How does a binder grip a surface where greasy and aromatic side chains lie among acidic ones, spread over helices and loops? Covering the nonpolar groups can pay well, but any charge or polar group that loses its water along the way needs a new partner. That is the problem posed by this site on a GST N-terminal domain-containing protein from Nitrospirota, whose sequence here may be just one domain.

Target sequence: MEEPIKKARLYALSTCPVCKEVKSFLDDHNIKYEAVDVDLLDSGEQWVTSKELKRYNPSASYPTLVIEEVIKGFDEEAIKRALGINNP

The binder is a nanobody (VHH) of 124 residues, with three variable loops, CDR1, CDR2 and CDR3, on a supporting framework.

Starting binder: QVQLVESGGGLVQAGGSLRLSCAASRRLDDGTSMAWFRQAPGKEREFVAKIDWGDGSTTYGDSVKGRFTISRDKGKNTVYLQMDSLKPEDTAVYYCAALIYREVGRGAKLDDYWGQGTQVTVSS

Every structure here is a computer model, and every effect on binding is predicted from those models rather than measured. Residues are numbered sequentially along each chain, not by an antibody convention. Each round makes substitutions in the binder and compares the result with the parent sequence, the best design so far.

Round 1 makes A97G/A108R in CDR3. The starting binder has no reliable placement on the target, so neither alanine has known contacts. How does predicted binding shift, if at all?

Prediction: It shifts downward. The variant finds no dependable position either. Glycine loosens a backbone and arginine adds bulk and charge, but neither can be singled out.

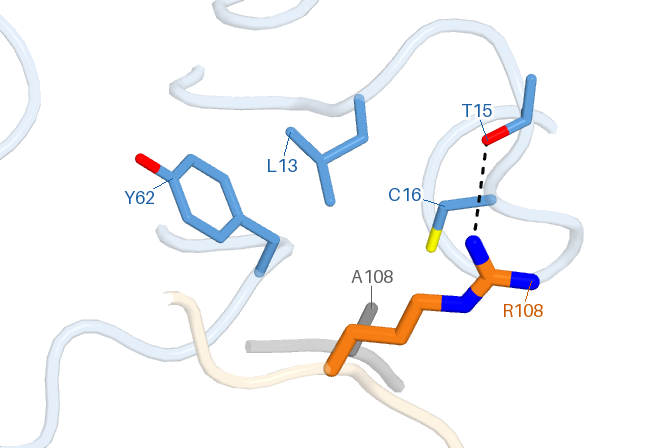
Binder substitution A108R near target L13, T15, C16 and Y62, with the old side chain gray, the new one orange and target residues blue, as in all close-ups. Dashes in these pictures mark polar contacts in a single prediction; the text goes by what most predictions agree on, which may be fewer bonds.

Round 2 combines D29S in CDR1 with L99G/G107Y in CDR3, all at positions without established partners. Is modelled binding preserved?

Prediction: No, it is reduced. Removing a charge, stripping away a leucine and adding a ring leave the placement uncertain, with no contacts to explain the loss.

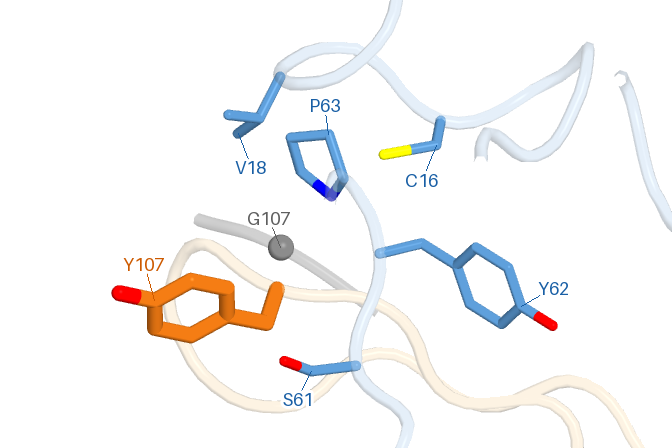
Binder G107Y with target C16, V18, S61, Y62 and P63.

Round 3 tries T59K alone, replacing a CDR2 threonine whose contacts are unknown. Is this variant expected to be a stronger binder than the parent sequence?

Prediction: No, weaker. Lysine can pair with acidic side chains, but this one brings no settled interface.

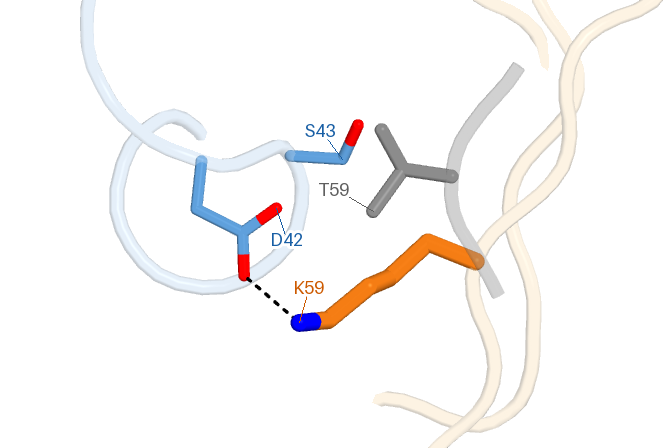
Binder T59K beside target D42 and S43.

Round 4 gives the same threonine a nonpolar replacement, T59L. Is the variant predicted to bind more strongly?

Prediction: No, it appears to bind more weakly, and its position stays unresolved. Neither charge nor grease at binder position 59 seems enough to anchor the starting design.

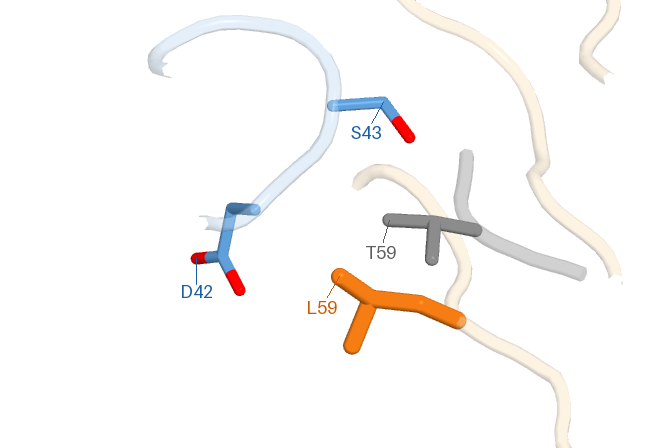
Binder T59L beside target D42 and S43.

Round 5 makes A35F in CDR1 and L99Y/Y101F in CDR3, again with no old contacts to go on. Is it true that these aromatic substitutions would leave computed binding unaffected?

Prediction: No, binding would drop. Rings offer broad surfaces for packing, but the model finds no convincing fit for this set.

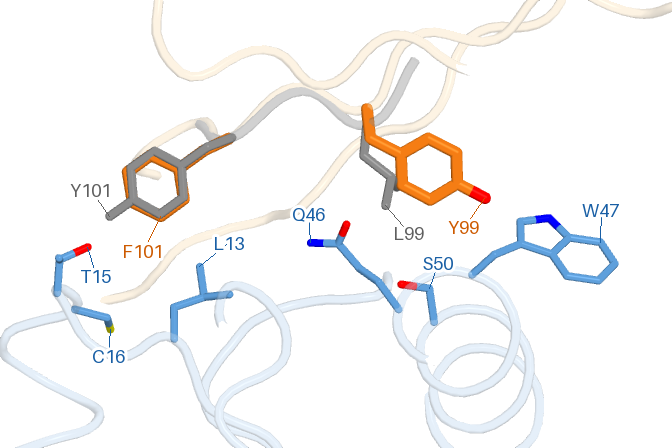
Binder L99Y/Y101F with target L13, C16, Q46 and W47.

Round 6 pairs S33L in CDR1 with L99V in CDR3; neither old residue has an assigned partner. Where does the variant stand relative to the parent sequence in predicted binding?

Prediction: Behind it. Exchanging a hydroxyl for a greasy branch and shortening the leucine yield no trustworthy complex, so the cause is unclear.

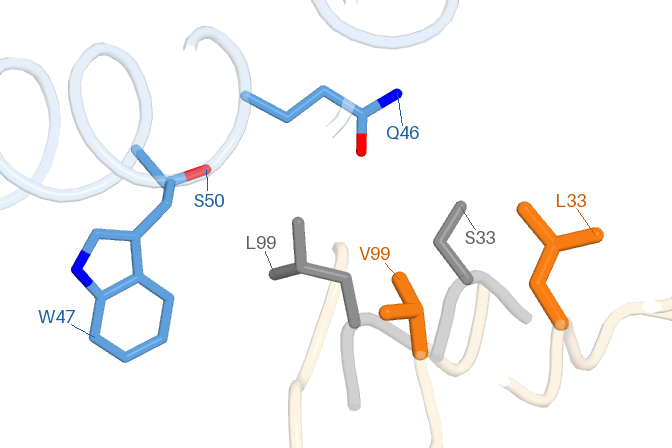
Binder S33L/L99V with target Q46, W47 and S50.

Round 7 replaces two charged residues of undetermined contacts, with K50H in CDR2 and D112L in CDR3. Which way does modelled binding move, if either?

Prediction: Downward. Two potential polar partners are altered at once, and with the binder still unplaced their effects cannot be separated.

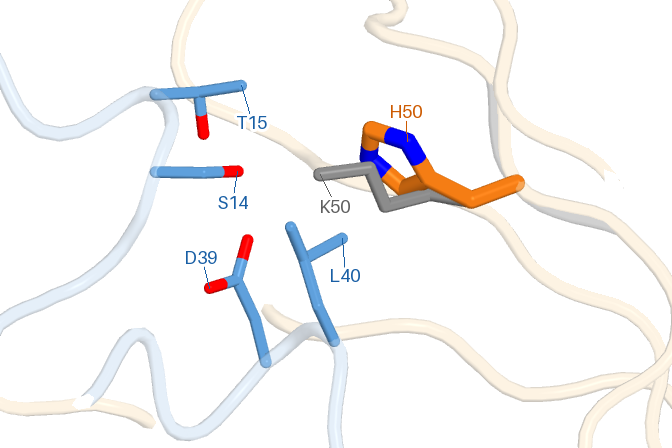
Binder K50H with target S14, T15, D39 and L40, the old binder overlaid on the new pose.

Round 8 makes S33P/L99F/D112T, at three positions still lacking defined contacts. Does predicted binding hold up?

Prediction: No, it falls. Proline restricts the backbone and phenylalanine adds bulk, but no credible arrangement emerges to show whether either matters.

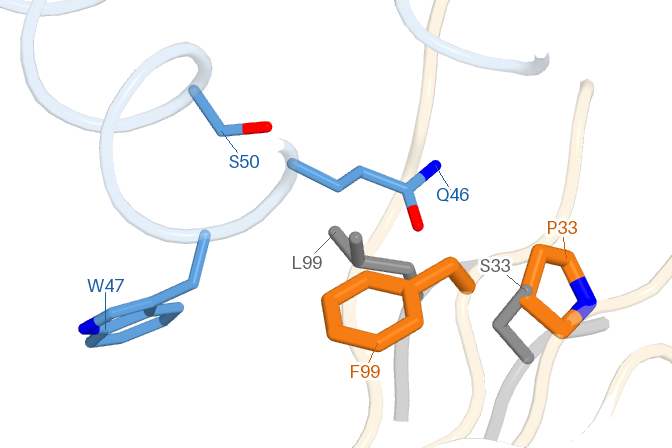
Binder S33P/L99F with target Q46, W47 and S50.

Round 9 makes L99Y/G107S, putting hydroxyl groups at two CDR3 positions with no known partners. Does this give a stronger predicted binder?

Prediction: No, a weaker one. Its placement is also uncertain, and the starting design remains the parent sequence.

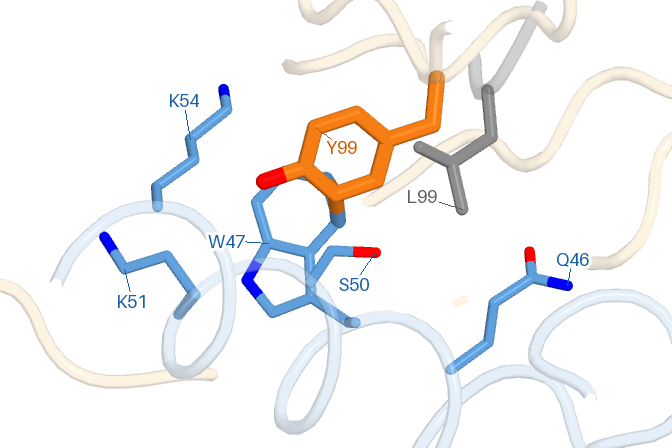
Binder L99Y with target Q46, W47, S50, K51 and K54.

Round 10 combines D52K in CDR2 with K109Y in CDR3. Neither old residue has identifiable contacts. Is the variant predicted to bind more strongly?

Prediction: Yes, it appears to, and it becomes the parent sequence. The binder now has a defined position, with its Y109 resting against target A60 and S61 and its K52 grazing target L40. The ring may supply useful packing, while swapping an acid for a base may suit a stretch holding target D39 and D42. The credit belongs to the pair.

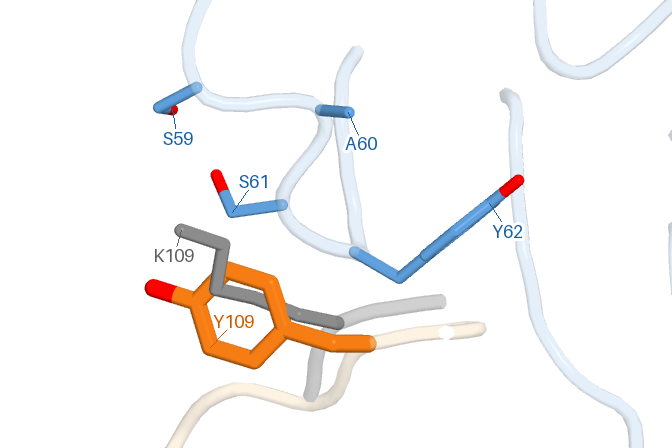
Binder K109Y with target S59, A60, S61 and Y62.

Round 11 makes G107M/A108W/L110M in CDR3. Binder G107 only brushes target Y62, A108 lies against target C16 and forms a backbone-to-backbone hydrogen bond with Y62, and L110 contacts target L13, V38 and Y62. Would predicted binding be unaffected?

Prediction: No, it would rise, and all three substitutions carry forward. Binder M107 meets target S61 and P63, W108 adds target L13 while keeping the alanine's contacts, and M110 touches target V38, D39 and Y62. Binder Y101 also reaches target D39, though Y109 leaves target A60. Broader nonpolar coverage is a plausible reason for the gain.

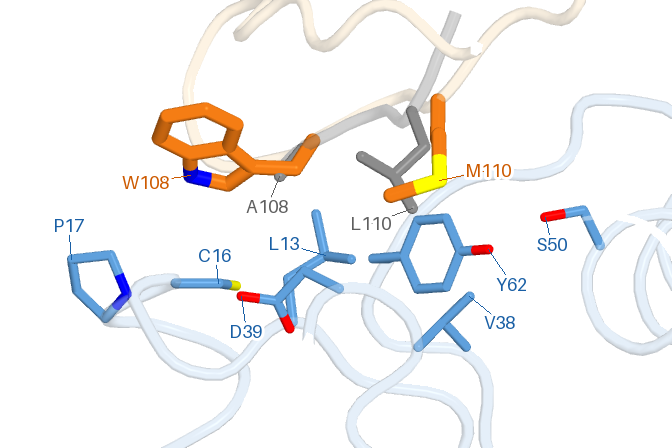
Binder A108W/L110M with target L13, C16, V38, D39 and Y62.

Round 12 makes Y101V/E103F/W108A in CDR3. Binder Y101 leans on target D39, E103 has no lasting contact, and W108 covers target L13 and C16 while bonding to the Y62 backbone. Where does this variant stand in modelled binding?

Prediction: Ahead, so it is the new parent sequence. Binder V101 takes over target L13, F103 settles on target C16, and the restored A108 keeps both C16 and the backbone bond. The nonpolar patch is now shared among several residues and an unpaired acid is gone, either of which could help. Evidently the backbone bond does not need tryptophan.

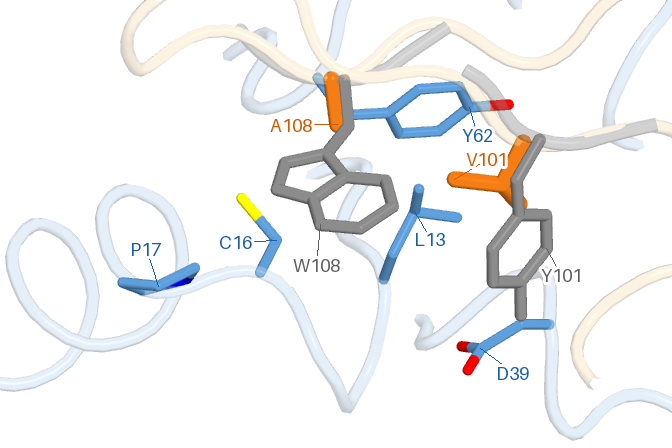
Binder Y101V/W108A with target L13, C16, P17, D39 and Y62.

Round 13 makes A97M/L99R/R106G in CDR3. Binder A97 touches target W47, L99 touches target Q46 and W47, and R106 lies along target V18 and forms a salt bridge, a pairing of opposite charges, with target E21. How does predicted binding shift?

Prediction: It shifts sharply downward, and the model can no longer place the binder reliably. Longer side chains may crowd target W47, and glycine cannot supply the salt bridge. Either or both could be responsible.

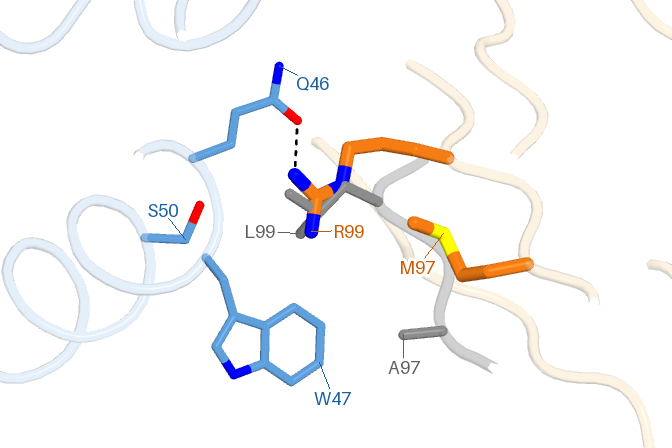
Binder A97M/L99R with target Q46, W47 and S50.

Round 14 tries L99A alone, shortening the leucine that presses on target Q46 and W47. Is predicted binding preserved?

Prediction: Preserved and improved, and the substitution is kept. Binder A99 hardly reaches those two residues, but contacts appear elsewhere: binder K50 hydrogen-bonds to the target D39 backbone, K52 forms a salt bridge with D39, and M110 meets target Q46. Binder A97, Y109 and M110 lose target W47, S59 and Y62, respectively. Less bulk probably lets the binder seat differently. Glycine and valine here came with other substitutions in an unplaced binder, so they do not test that idea cleanly.

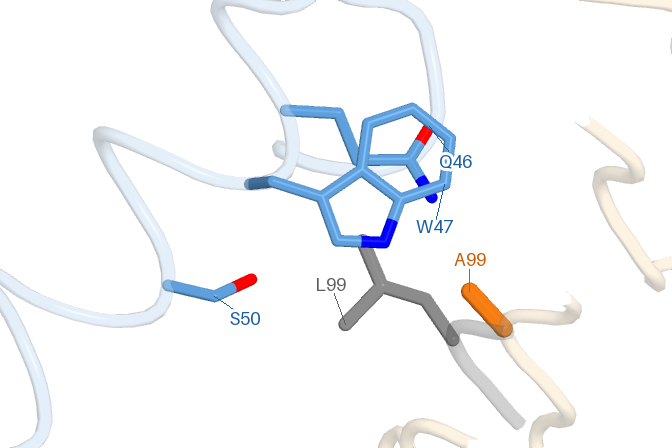
Binder L99A with target Q46, W47 and S50.

Round 15 makes A35G/K50Y/R106I, one substitution in each CDR. Binder A35 and K50 both touch target W47, and K50 hydrogen-bonds to target Q46 and the backbones of D39 and L41. Binder R106 contacts target V18 and pairs with E21. Is this a stronger predicted binder than the parent sequence?

Prediction: No, far weaker, with no dependable placement left. Tyrosine cannot reproduce the several hydrogen bonds of a lysine tip, isoleucine cannot pair with an acid, and glycine gives up a methyl group. All are plausible costs, though none is isolated.

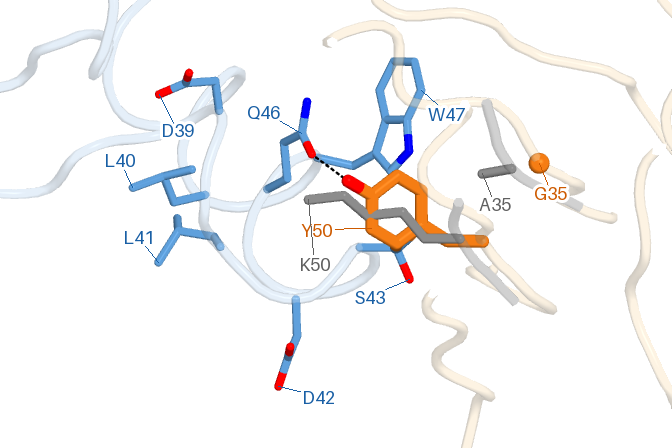
Binder A35G/K50Y with target D39, L41, Q46 and W47.

Round 16 makes S33T/T59K/A108W. Binder S33 hydrogen-bonds to target Q46, T59 rests on target D42, and A108 holds target C16 and the Y62 backbone. Is the variant predicted to bind more strongly?

Prediction: No, it appears comparable, and the parent sequence stays. Binder T33 touches target W47 in place of the hydrogen bond, and K59 forms a salt bridge with target D42. Binder W108 keeps the backbone bond and spreads over target T15, C16, P17 and Y62, while F103 loses C16. Gains and losses may cancel.

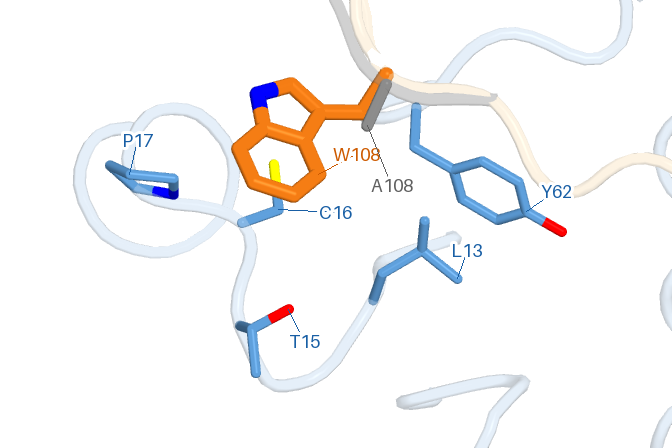
Binder A108W with target L13, T15, C16, P17 and Y62.

Round 17 tries A35F alone, replacing the CDR1 alanine that sits against target W47. Is it true that modelled binding would be unaffected?

Prediction: No, it would drop steeply. Binder F35 contacts target Q46 and W47, and binder D112 and W114 also pack against that tryptophan. However, binder S33 loses its bond to target Q46, K50 loses target W47, and framework F47 loses target G44. The ring probably wedges into a space that suits a methyl group and displaces its neighbors.

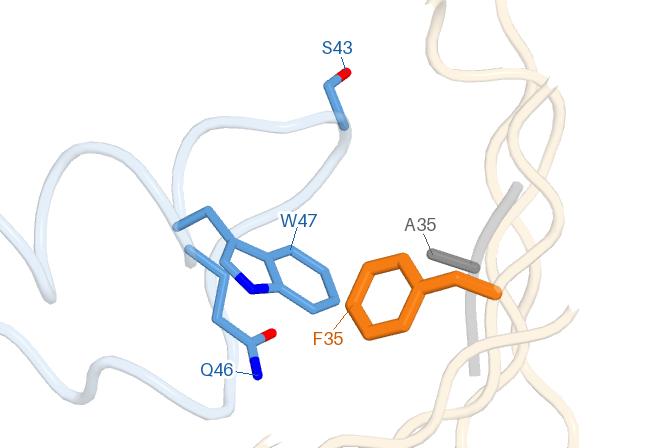
Binder A35F with target S43, Q46 and W47.

Round 18 makes T59K/A108W. As before, binder T59 touches target D42, and A108 engages target C16 and the Y62 backbone. Where does this variant stand in predicted binding?

Prediction: Far behind the parent sequence. Binder K59 and W108 make much the same contacts as in round 16, and D112 packs against target W47, while F103 loses target C16 and S33 loses its bond to target Q46. Only S33T separates the two variants, so threonine there seems to offset the pair's cost. The contacts do not explain so large a gap.

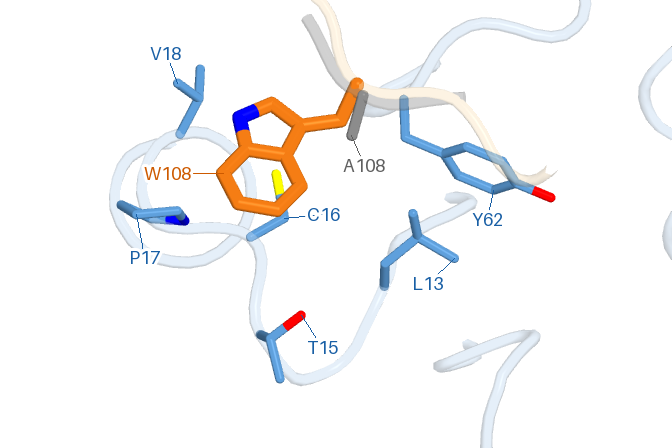
Binder A108W with target T15, C16, P17, V18 and Y62.

Round 19 makes S33T/T59K, replacing the serine bonded to target Q46 and the threonine beside target D42. How does predicted binding shift, if at all?

Prediction: It hardly shifts, and the parent sequence is retained. Binder T33 and K59 touch target Q46 and D42 without a hydrogen bond or salt bridge, and M110 loses target V38. Since round 16 scores similarly, A108W seems to add little on this background despite its wider reach.

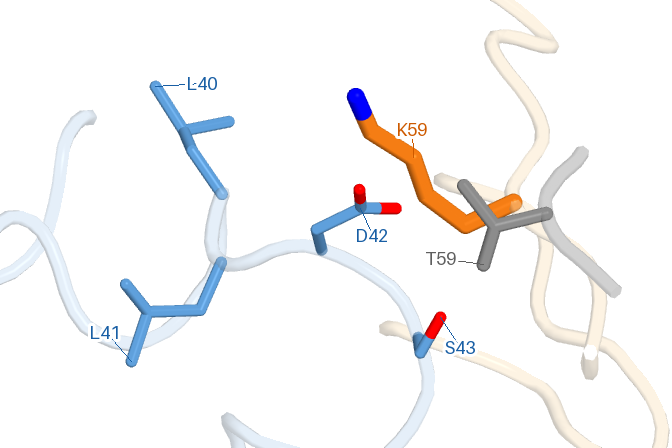
Binder T59K with target L40, L41, D42 and S43.

The best design overall is the one from round 14, which carries D52K/L99A/Y101V/E103F/G107M/K109Y/L110M. It is predicted to bind far better than the start, through a confidently modelled interface.

Final binder: QVQLVESGGGLVQAGGSLRLSCAASRRLDDGTSMAWFRQAPGKEREFVAKIKWGDGSTTYGDSVKGRFTISRDKGKNTVYLQMDSLKPEDTAVYYCAAAIVRFVGRMAYMDDYWGQGTQVTVSS

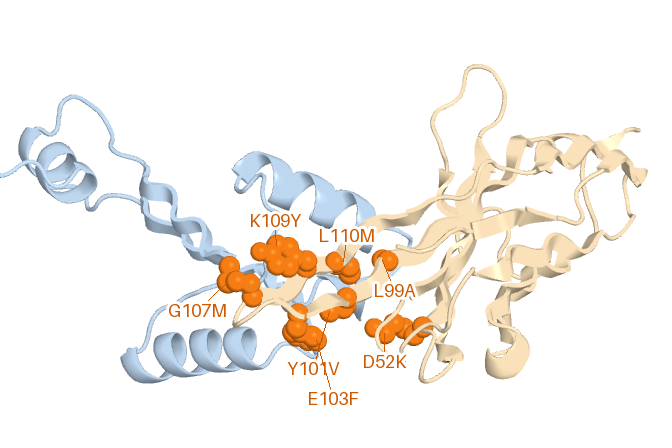
The whole final complex, with the target pale blue, the binder pale orange and side chains that differ from the start as orange spheres.

What, then, does this target want? Around its L13, C16 and V38, the predictions favor nonpolar coverage shared among binder V101, F103, A108 and M110, with M107 and Y109 against target S61. Alanine is enough at binder position 108, whose hydrogen bond to target Y62 uses only the backbone.

At the target's acidic and polar groups, they favor well-placed positive side chains. Binder K52 pairs with target D39, R106 pairs with target E21, and K50 bonds to target Q46 and the D39 and L41 backbones. Variants replacing K50 or R106 all fare worse, though always alongside other substitutions. Extra charge is no guarantee, since lysine at binder position 59 brings no predicted gain.

Around target Q46 and W47, the predictions favor leaving room, with alanines at binder positions 35 and 99. Binder S33 hydrogen-bonds to target Q46 and D112 to target W47, while framework F37 supports that tryptophan and F47 covers target S43 and G44. Above all, the models advise against added bulk beside target W47, and against enlarging any side chain whose new contacts come at its neighbors' expense.